# Binder edits against a bacterial S4 domain

The target was a bacterial RNA-binding protein containing an S4 domain, and the binder was a helical minibinder of 93 residues.

Target sequence: MPSSENETPPAQADRIDKWLWAVRVFKTRGLAADACRSGWVRVDEHAVKPAREVRAGEGVTVRQGLVTRTLRVVAIPRSRVGAKLVPEYCEELTPPGEFEQAREHRVQQVLARAPGAGRPTKRDRRALDRFLGRE

Starting binder: GPEETFRELLAEFLEFFRAFQRVLQSPGARSPAGRRELEELATVLFTLGMEIDRAEDALEEAGIPASAVDPEAVARYKIAYERFEREAFRFLQ

Backbone model:
């Protein structure tokens, strides 16, 4: 029987701000905590404090502009994980239509933006539409 | 290629971030129309952040450090992204 450190159990719970950062939903823990305090993070449809503990099986929603991401806690990592490992800890349940609407909105913002440094030309806009499959 | 895609995404983020800040600092920022515009820009910026993360992953899979592609743009992006999220959380709650 292995009796080494390899049988040390994984963390069973952690603060939601740390978990969100660890699974790369937010780029820093401070940003994750700010999102919680601002009401952009919910568990069981209730806004939560940054210190609220989460466990495997819980659902989390995160508002990001007009998109709401729906996530499930799969496991609790010890620290921030690499992108390839994220699915071992966090399941993305967001309906694909949410992300498609966000991409379409990005194109509309490019086309509607006021003139400024680096703005796309009409030709660039047509190329972008073609890339997104609108031709 | 993946390096060019990454540079273009960083540049696009910074352009939309400047637009977000112009609206945020405008007299009409708190009007319903101003808030709607900020929400739309924030959606674009959050989405670009996710695409930039994927582009970084693609570079790493290809053995190319993202910081080696354009270290100044990466540094500016990190600062801009943190500022964007903090402003969005505070203003659009």
């Amino acid at each position: 029987m292995p009796s080494s450190e390899n049988e040390t159990p994984p963390a069973q719970a952690d603060r939601i701000d740390k978990w969100l950062w660890a699974v790369r939903v937010f780029k820093t823990r401070g940003l994750a905590a700010d999102a919680c305090r601002s009401g952009w993070v919910r568990v069981d449809e209730h806004a939560v404090k940054p210190a609220r503990e989460v466990r495997a099986g819980e659902g989390v929603t995160v508002r990001q502009g007009l998109v709401t991401r729906t996530l499930r806690v799969v496991a609790i990592p010890r620290s921030r994980v690499g992108a390839k490992l994220v699915p071992e800890y966090c399941e993305e349940l967001t309906p694909p239509g949410e992300f498609e609407q966000a991409r379409e909105h990005r194109v509309q913002q490019v086309l509607a933006r006021a003139p400024g440094a680096g703005r796309p030309t009409k030709r660039d806009r047509r190329a972008l539409d073609r890339f997104l499959g609108r031709e | 290629g993946p390096e060019e895609t990454f540079r273009e995404l960083l540049a696009e983020f910074l352009e939309f971030f400047r637009a977000f800040q112009r609206v945020l600092q405008s007299p009409g920022a708190r009007s319903p129309a101003g808030r709607r515009e900020l929400e739309e820009l924030a959606t674009v910026l959050f989405t670009l952040g996710m695409e930039i993360d994927r582009a970084e992953d693609a570079l790493e899979e290809a053995g190319i450090p993202a910081s080696a592609v354009d270290p100044e743009a990466v540094a500016r992006y990190k600062i801009a992204y943190e500022r964007f999220e903090r402003e969005a959380f505070r203003f659009l709650q």

The target's site included a patch around Phe26, Leu31 and Trp40, a turn at Gly65 and Leu66, and a helix running past Ala102 and Arg106, with many basic residues nearby. All structures and binding effects here were model predictions, and experiments might show otherwise. Each trial was compared with the parent sequence, the best design up to that point.

## The faces of binder helices 2 and 3

Modeling suggested that, with E82Y, the binder retained about the same affinity. In helix 3, Glu82 had rested against the target's Leu31, and tyrosine did likewise without finding a new partner. The edit was not kept.

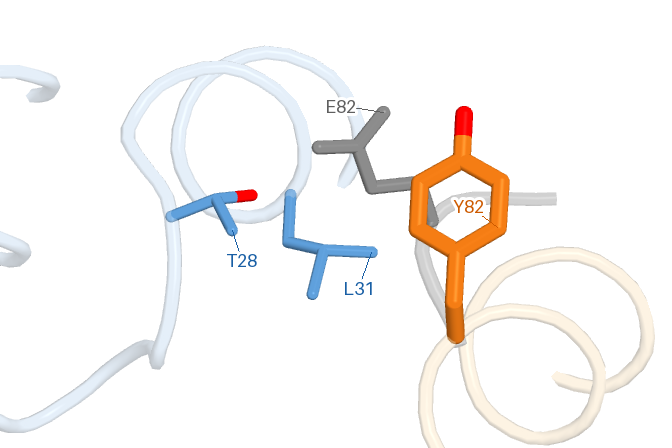
E82Y beside target Thr28 and Leu31, with the old side chain gray, the new one orange and target residues blue. Each close-up shows one of several predicted models, with close polar atoms joined by dashes; the text goes by what most predictions agree on, which may be fewer bonds.

Relative to the parent sequence, E51H greatly weakened the predicted association. Glu51, in helix 2, had no lasting target contact, whereas histidine met the target's Phe131. Elsewhere, binder Arg86 lost its salt bridge to target Asp34. Removing an acid near so basic a surface may have hurt, but the contacts did not clearly explain so large a loss.

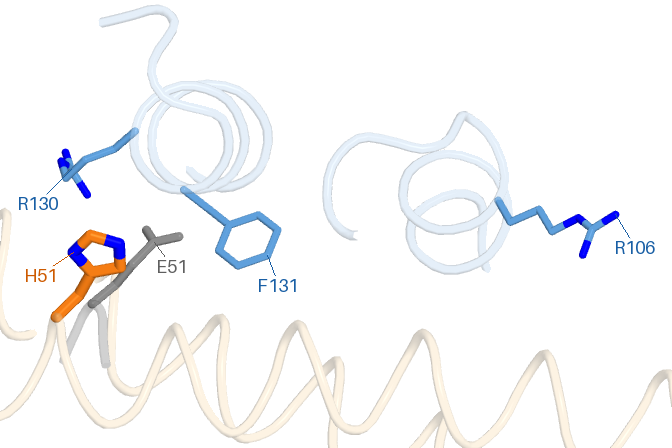
E51H with target Arg106, Arg130 and Phe131.

If F46G were made, binding would be expected to suffer severely. The Phe46 ring in helix 2 had covered the target's Trp40, Gln64 and Gly65, while glycine only grazed Gly65. The likely cost was lost packing, perhaps compounded by glycine's tendency to destabilize helices.

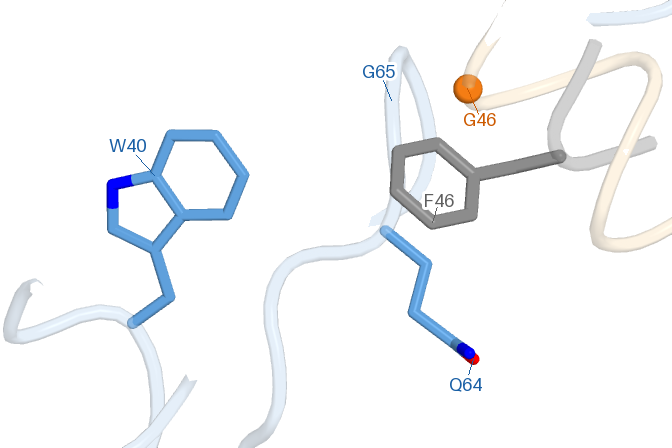
F46G with target Trp40, Gln64 and Gly65.

## The binder's tail and the edges of the site

After Q93W, the binder was predicted to bind more loosely. The terminal Gln93 had only brushed the target's Ser38, Trp40 and Arg63. Tryptophan settled against Trp40, but binder Phe46 lost that same partner, and binder Glu39 lost its salt bridge to Arg63. The new ring may have displaced more useful contacts.

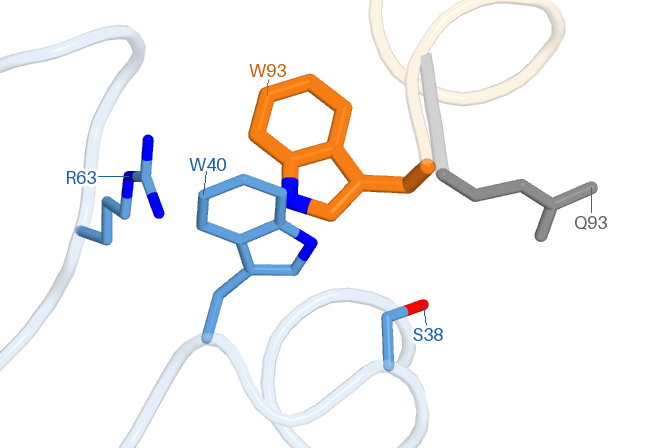
Q93W with target Ser38, Trp40 and Arg63, the old binder overlaid on the new pose.

Modeling suggested that E39T+E61D+R86S cost the binder affinity. In helix 2, Thr39 lay against the target's Gly65 and Leu66 but gave up the Arg63 salt bridge, while the shorter Asp61 kept its bridge to target Lys84 without the packing. In helix 3, Ser86 lost the bridge to target Asp34. The broken charge pairs were plausible causes, though no edit could be singled out.

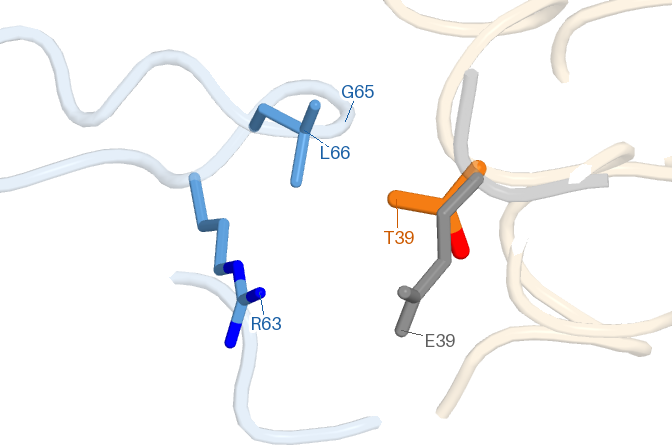
E39T with target Arg63, Gly65 and Leu66.

E61L weakened the predicted association. Glu61 had both leaned on the target's Lys84 and paired with its charge, whereas leucine made no stable contact. An acid therefore seemed useful at this end of helix 2, at least with the rest of the binder unchanged.

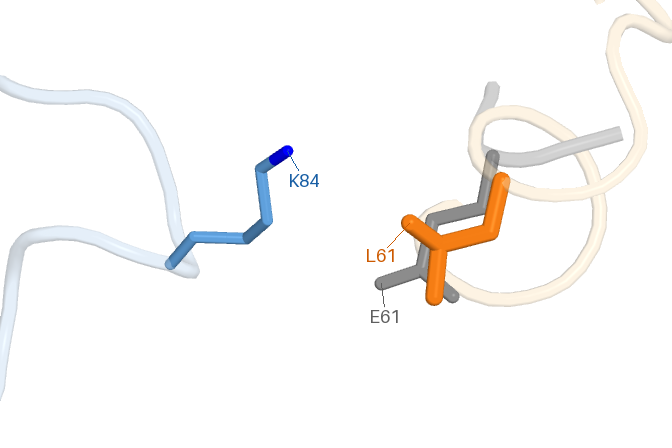
E61L with target Lys84.

## The aromatic contacts and their surroundings

With F89A, binding was expected to be compromised. From helix 3, Phe89 had spread across the target's Phe26, Leu31, Asp34, Ala35 and Trp40. Alanine made only glancing contact with Ser38 and Trp40, and binder Arg86 again parted from Asp34. A methyl group was presumably too small to cover this largely nonpolar patch.

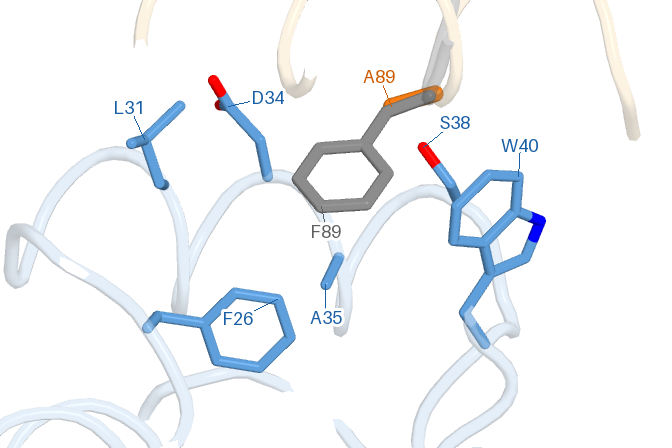
F89A with target Phe26, Leu31, Asp34, Ala35, Ser38 and Trp40.

After E37R+G49A+R86E, the binder was predicted to bind much more loosely. In helix 2, Arg37 skimmed the target's Gln109 just as glutamate had, and Ala49 lost glycine's faint contact with target Lys27. Glu86 replaced the salt-bridge partner of target Asp34 with a like charge. Both trials that replaced Arg86 fared worse, which hinted at its value, but neither isolated it.

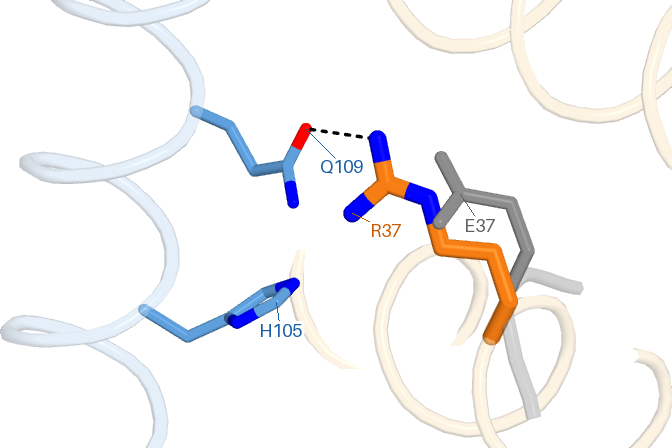
E37R with target His105 and Gln109.

Modeling suggested that, with F46Y+E61I+Q93R, the binder roughly retained its affinity. Tyr46 stayed on the target's Gln64 and Gly65 but left Trp40, Ile61 lost Lys84, and Arg93 rested on Ser38. New contacts, including a salt bridge from binder Asp53 to target Arg24, may have offset the losses. The Lys84 bridge thus appeared dispensable in this combination, which was not kept.

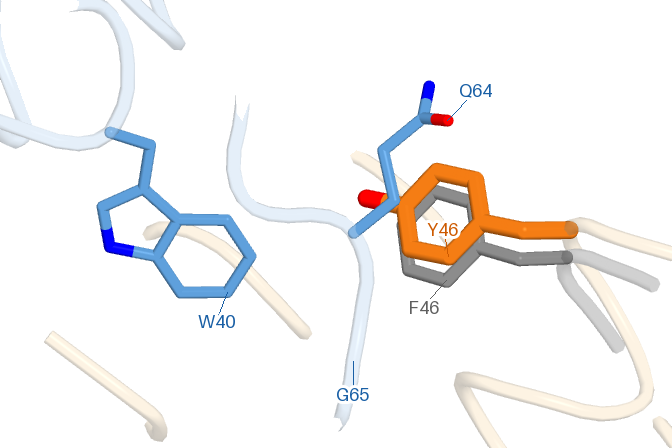
F46Y with target Trp40, Gln64 and Gly65.

Relative to the parent sequence, E12Q+A42F+F89A sharply weakened the predicted association. Gln12 in helix 1 gained a hydrogen bond to the target's Arg106, and Phe42 in helix 2 pressed on Gln64 and Gly65, where alanine had hardly reached. Ala89 packed only against Asp34. The binder shifted, and its Phe46 left Trp40. F89A had already been unfavorable alone, and crowding by Phe42 may have added to the cost.

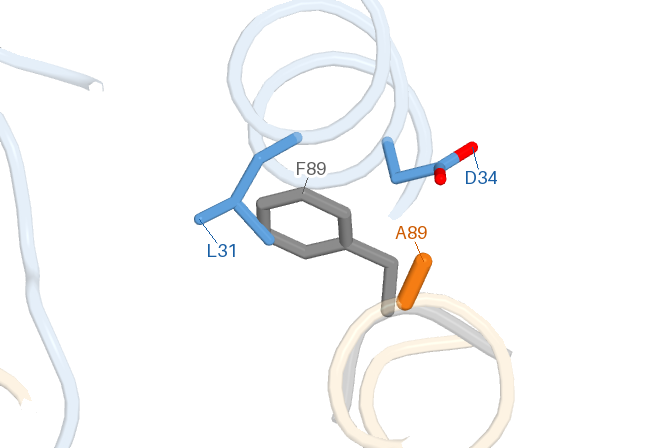
F89A with target Leu31 and Asp34, the old binder overlaid on the new pose.

If E85Y were made, binding would be expected to improve. Glu85 in helix 3 had lain against the target's Leu31, and tyrosine reached Phe26 as well. An aromatic ring plausibly suited these nonpolar neighbors better than a carboxylate did. Around it, binder Tyr81 gained Leu31 as Phe89 left it, and binder Glu56 paired with target Lys27 as Tyr77 withdrew. This design became the parent sequence.

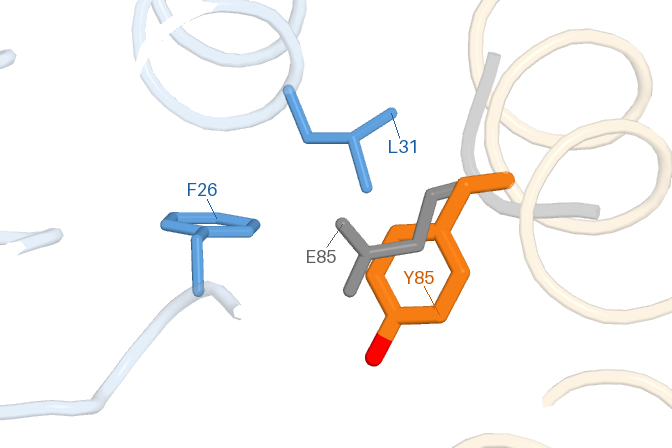
E85Y with target Phe26 and Leu31.

## Binder helix 1 and the central interface

After E15R, the binder was predicted to bind about as before. Neither glutamate nor arginine at this helix 1 position held a steady target contact, which probably explained why the charge reversal mattered so little. The edit was not kept.

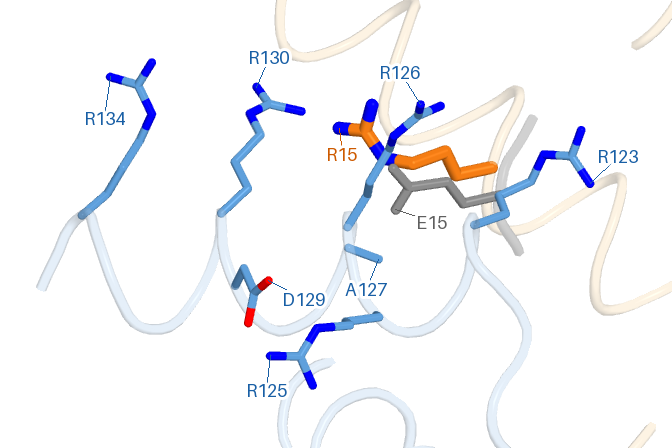
E15R with target residues including Arg123, Arg126 and Arg130.

Modeling suggested that, with E4W+F46E+M50Y, the binder lost much of its affinity. Position 4 in helix 1 made no stable contact before or after. Glu46 still met the target's Trp40 and Gly65 but lost Gln64, while Tyr50 added Arg69 to methionine's contact with Phe99. The pose moved, separating binder Glu39 from Arg63. A charge replacing the Phe46 ring was a plausible culprit, consistent with F46G, but was not tested alone.

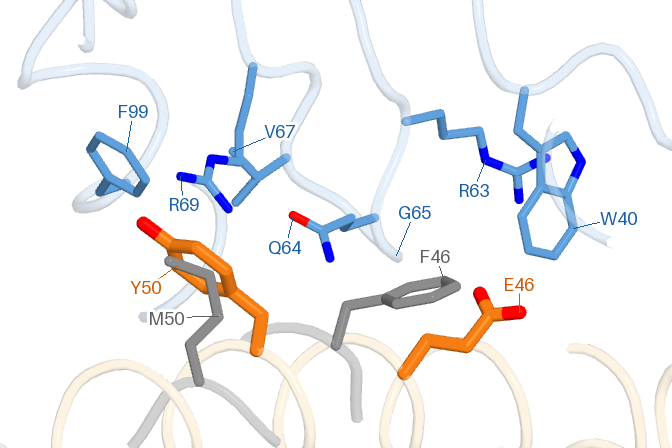
F46E and M50Y with target residues including Trp40, Gly65, Arg69 and Phe99.

T47L+K78F+Y81M strengthened the predicted association. In helix 2, Thr47 had scarcely reached the target's Ala102, whereas leucine lay against Ala102, Arg103 and Arg106. In helix 3, Lys78 had lacked a partner, but phenylalanine met target Lys27 and Thr28. Met81 preserved tyrosine's contacts with Lys27 and Leu31. Nonpolar groups can pack along the hydrocarbon stems of lysine and arginine, which may explain the gain, though credit could not be divided. All three edits entered the parent sequence.

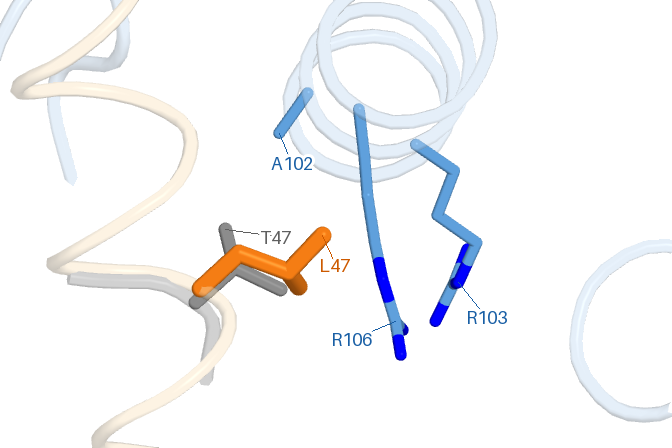
T47L with target Ala102, Arg103 and Arg106.

With F16V, binding was expected to change little. Phe16 in helix 1 had rested on the target's Gln109 and Val110, and the smaller valine lost both. That packing may have been minor, or offset by a new contact between binder Glu12 and target Phe131. The edit was not kept.

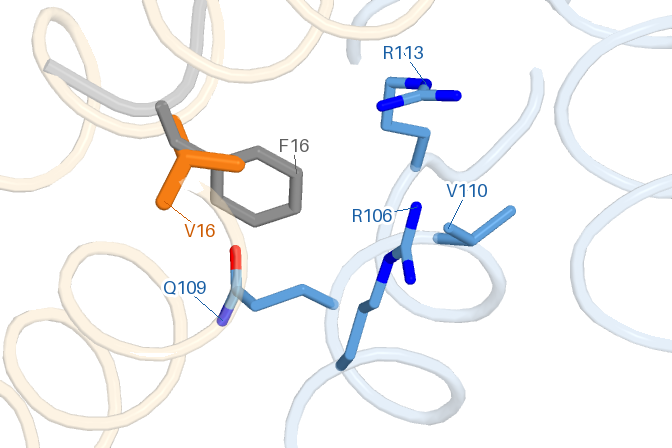
F16V with target Arg106, Gln109, Val110 and Arg113.

After L41Y+L48K+Y77R, the binder was predicted to bind more loosely. In helix 2, Tyr41 lost leucine's packing on the target's Gln109 and only brushed Val110, while Lys48 exchanged Arg106 for Phe131. In helix 3, Arg77 put a positive charge near target Lys27, where tyrosine had no steady contact. Binder Glu12 also lost its salt bridge to Arg106. Repulsion and poorer packing could both have contributed.

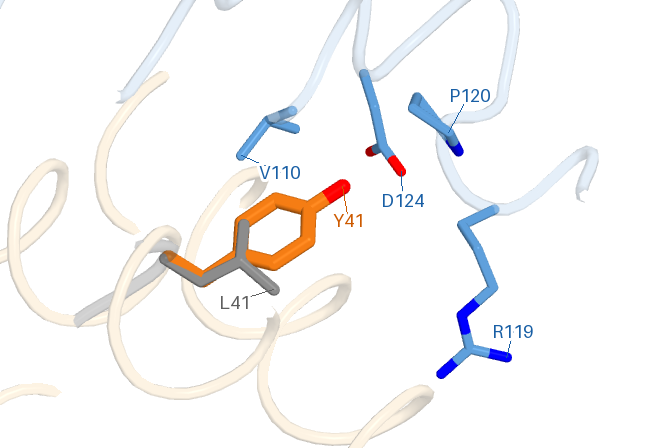
L41Y with target Val110, Arg119, Pro120 and Asp124, the old binder overlaid on the new pose.

## The whole interface

The best design carried T47L+K78F+Y81M+E85Y. It was predicted to bind far better than the starting binder, with a confidently modeled interface.

Final binder: GPEETFRELLAEFLEFFRAFQRVLQSPGARSPAGRRELEELATVLFLLGMEIDRAEDALEEAGIPASAVDPEAVARYFIAMERFYREAFRFLQ

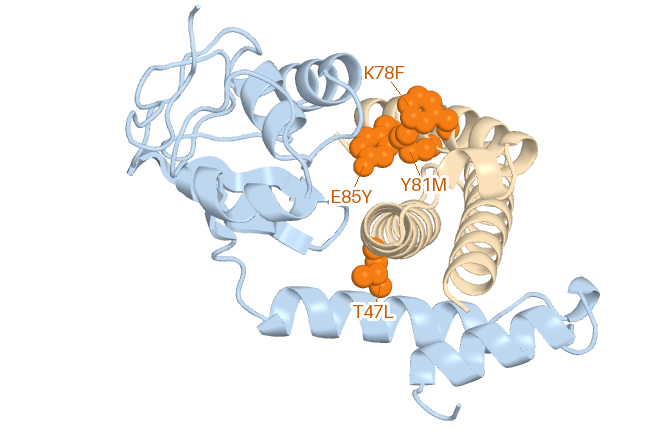
The final complex, with the target pale blue, the binder pale orange and the changed side chains as orange spheres.

The predictions favored aromatic side chains at binder positions 46, 85 and 89: Phe46 over the target's Trp40, Gln64 and Gly65, Tyr85 against Phe26 and Leu31, and Phe89 beside Ala35 and Trp40. As a group, they also favored nonpolar Leu47, Phe78 and Met81, packed against the target's Arg106 helix and the Lys27 region.

Around this core, the modeled interface paired binder acids with target bases, including Glu12 with Arg106, Glu39 with Arg63, and Asp53 and Glu56 with Lys27. Single edits supported keeping Glu51 and, less firmly, Glu61, although neither held a steady contact in the final model.

The predictions disfavored stripping the rings from positions 46 and 89 or placing tryptophan at 93. With less certainty, since the evidence came from combined edits, they also disfavored replacing Arg86, adding bulk at 42, and introducing positive charges at 48 and 77.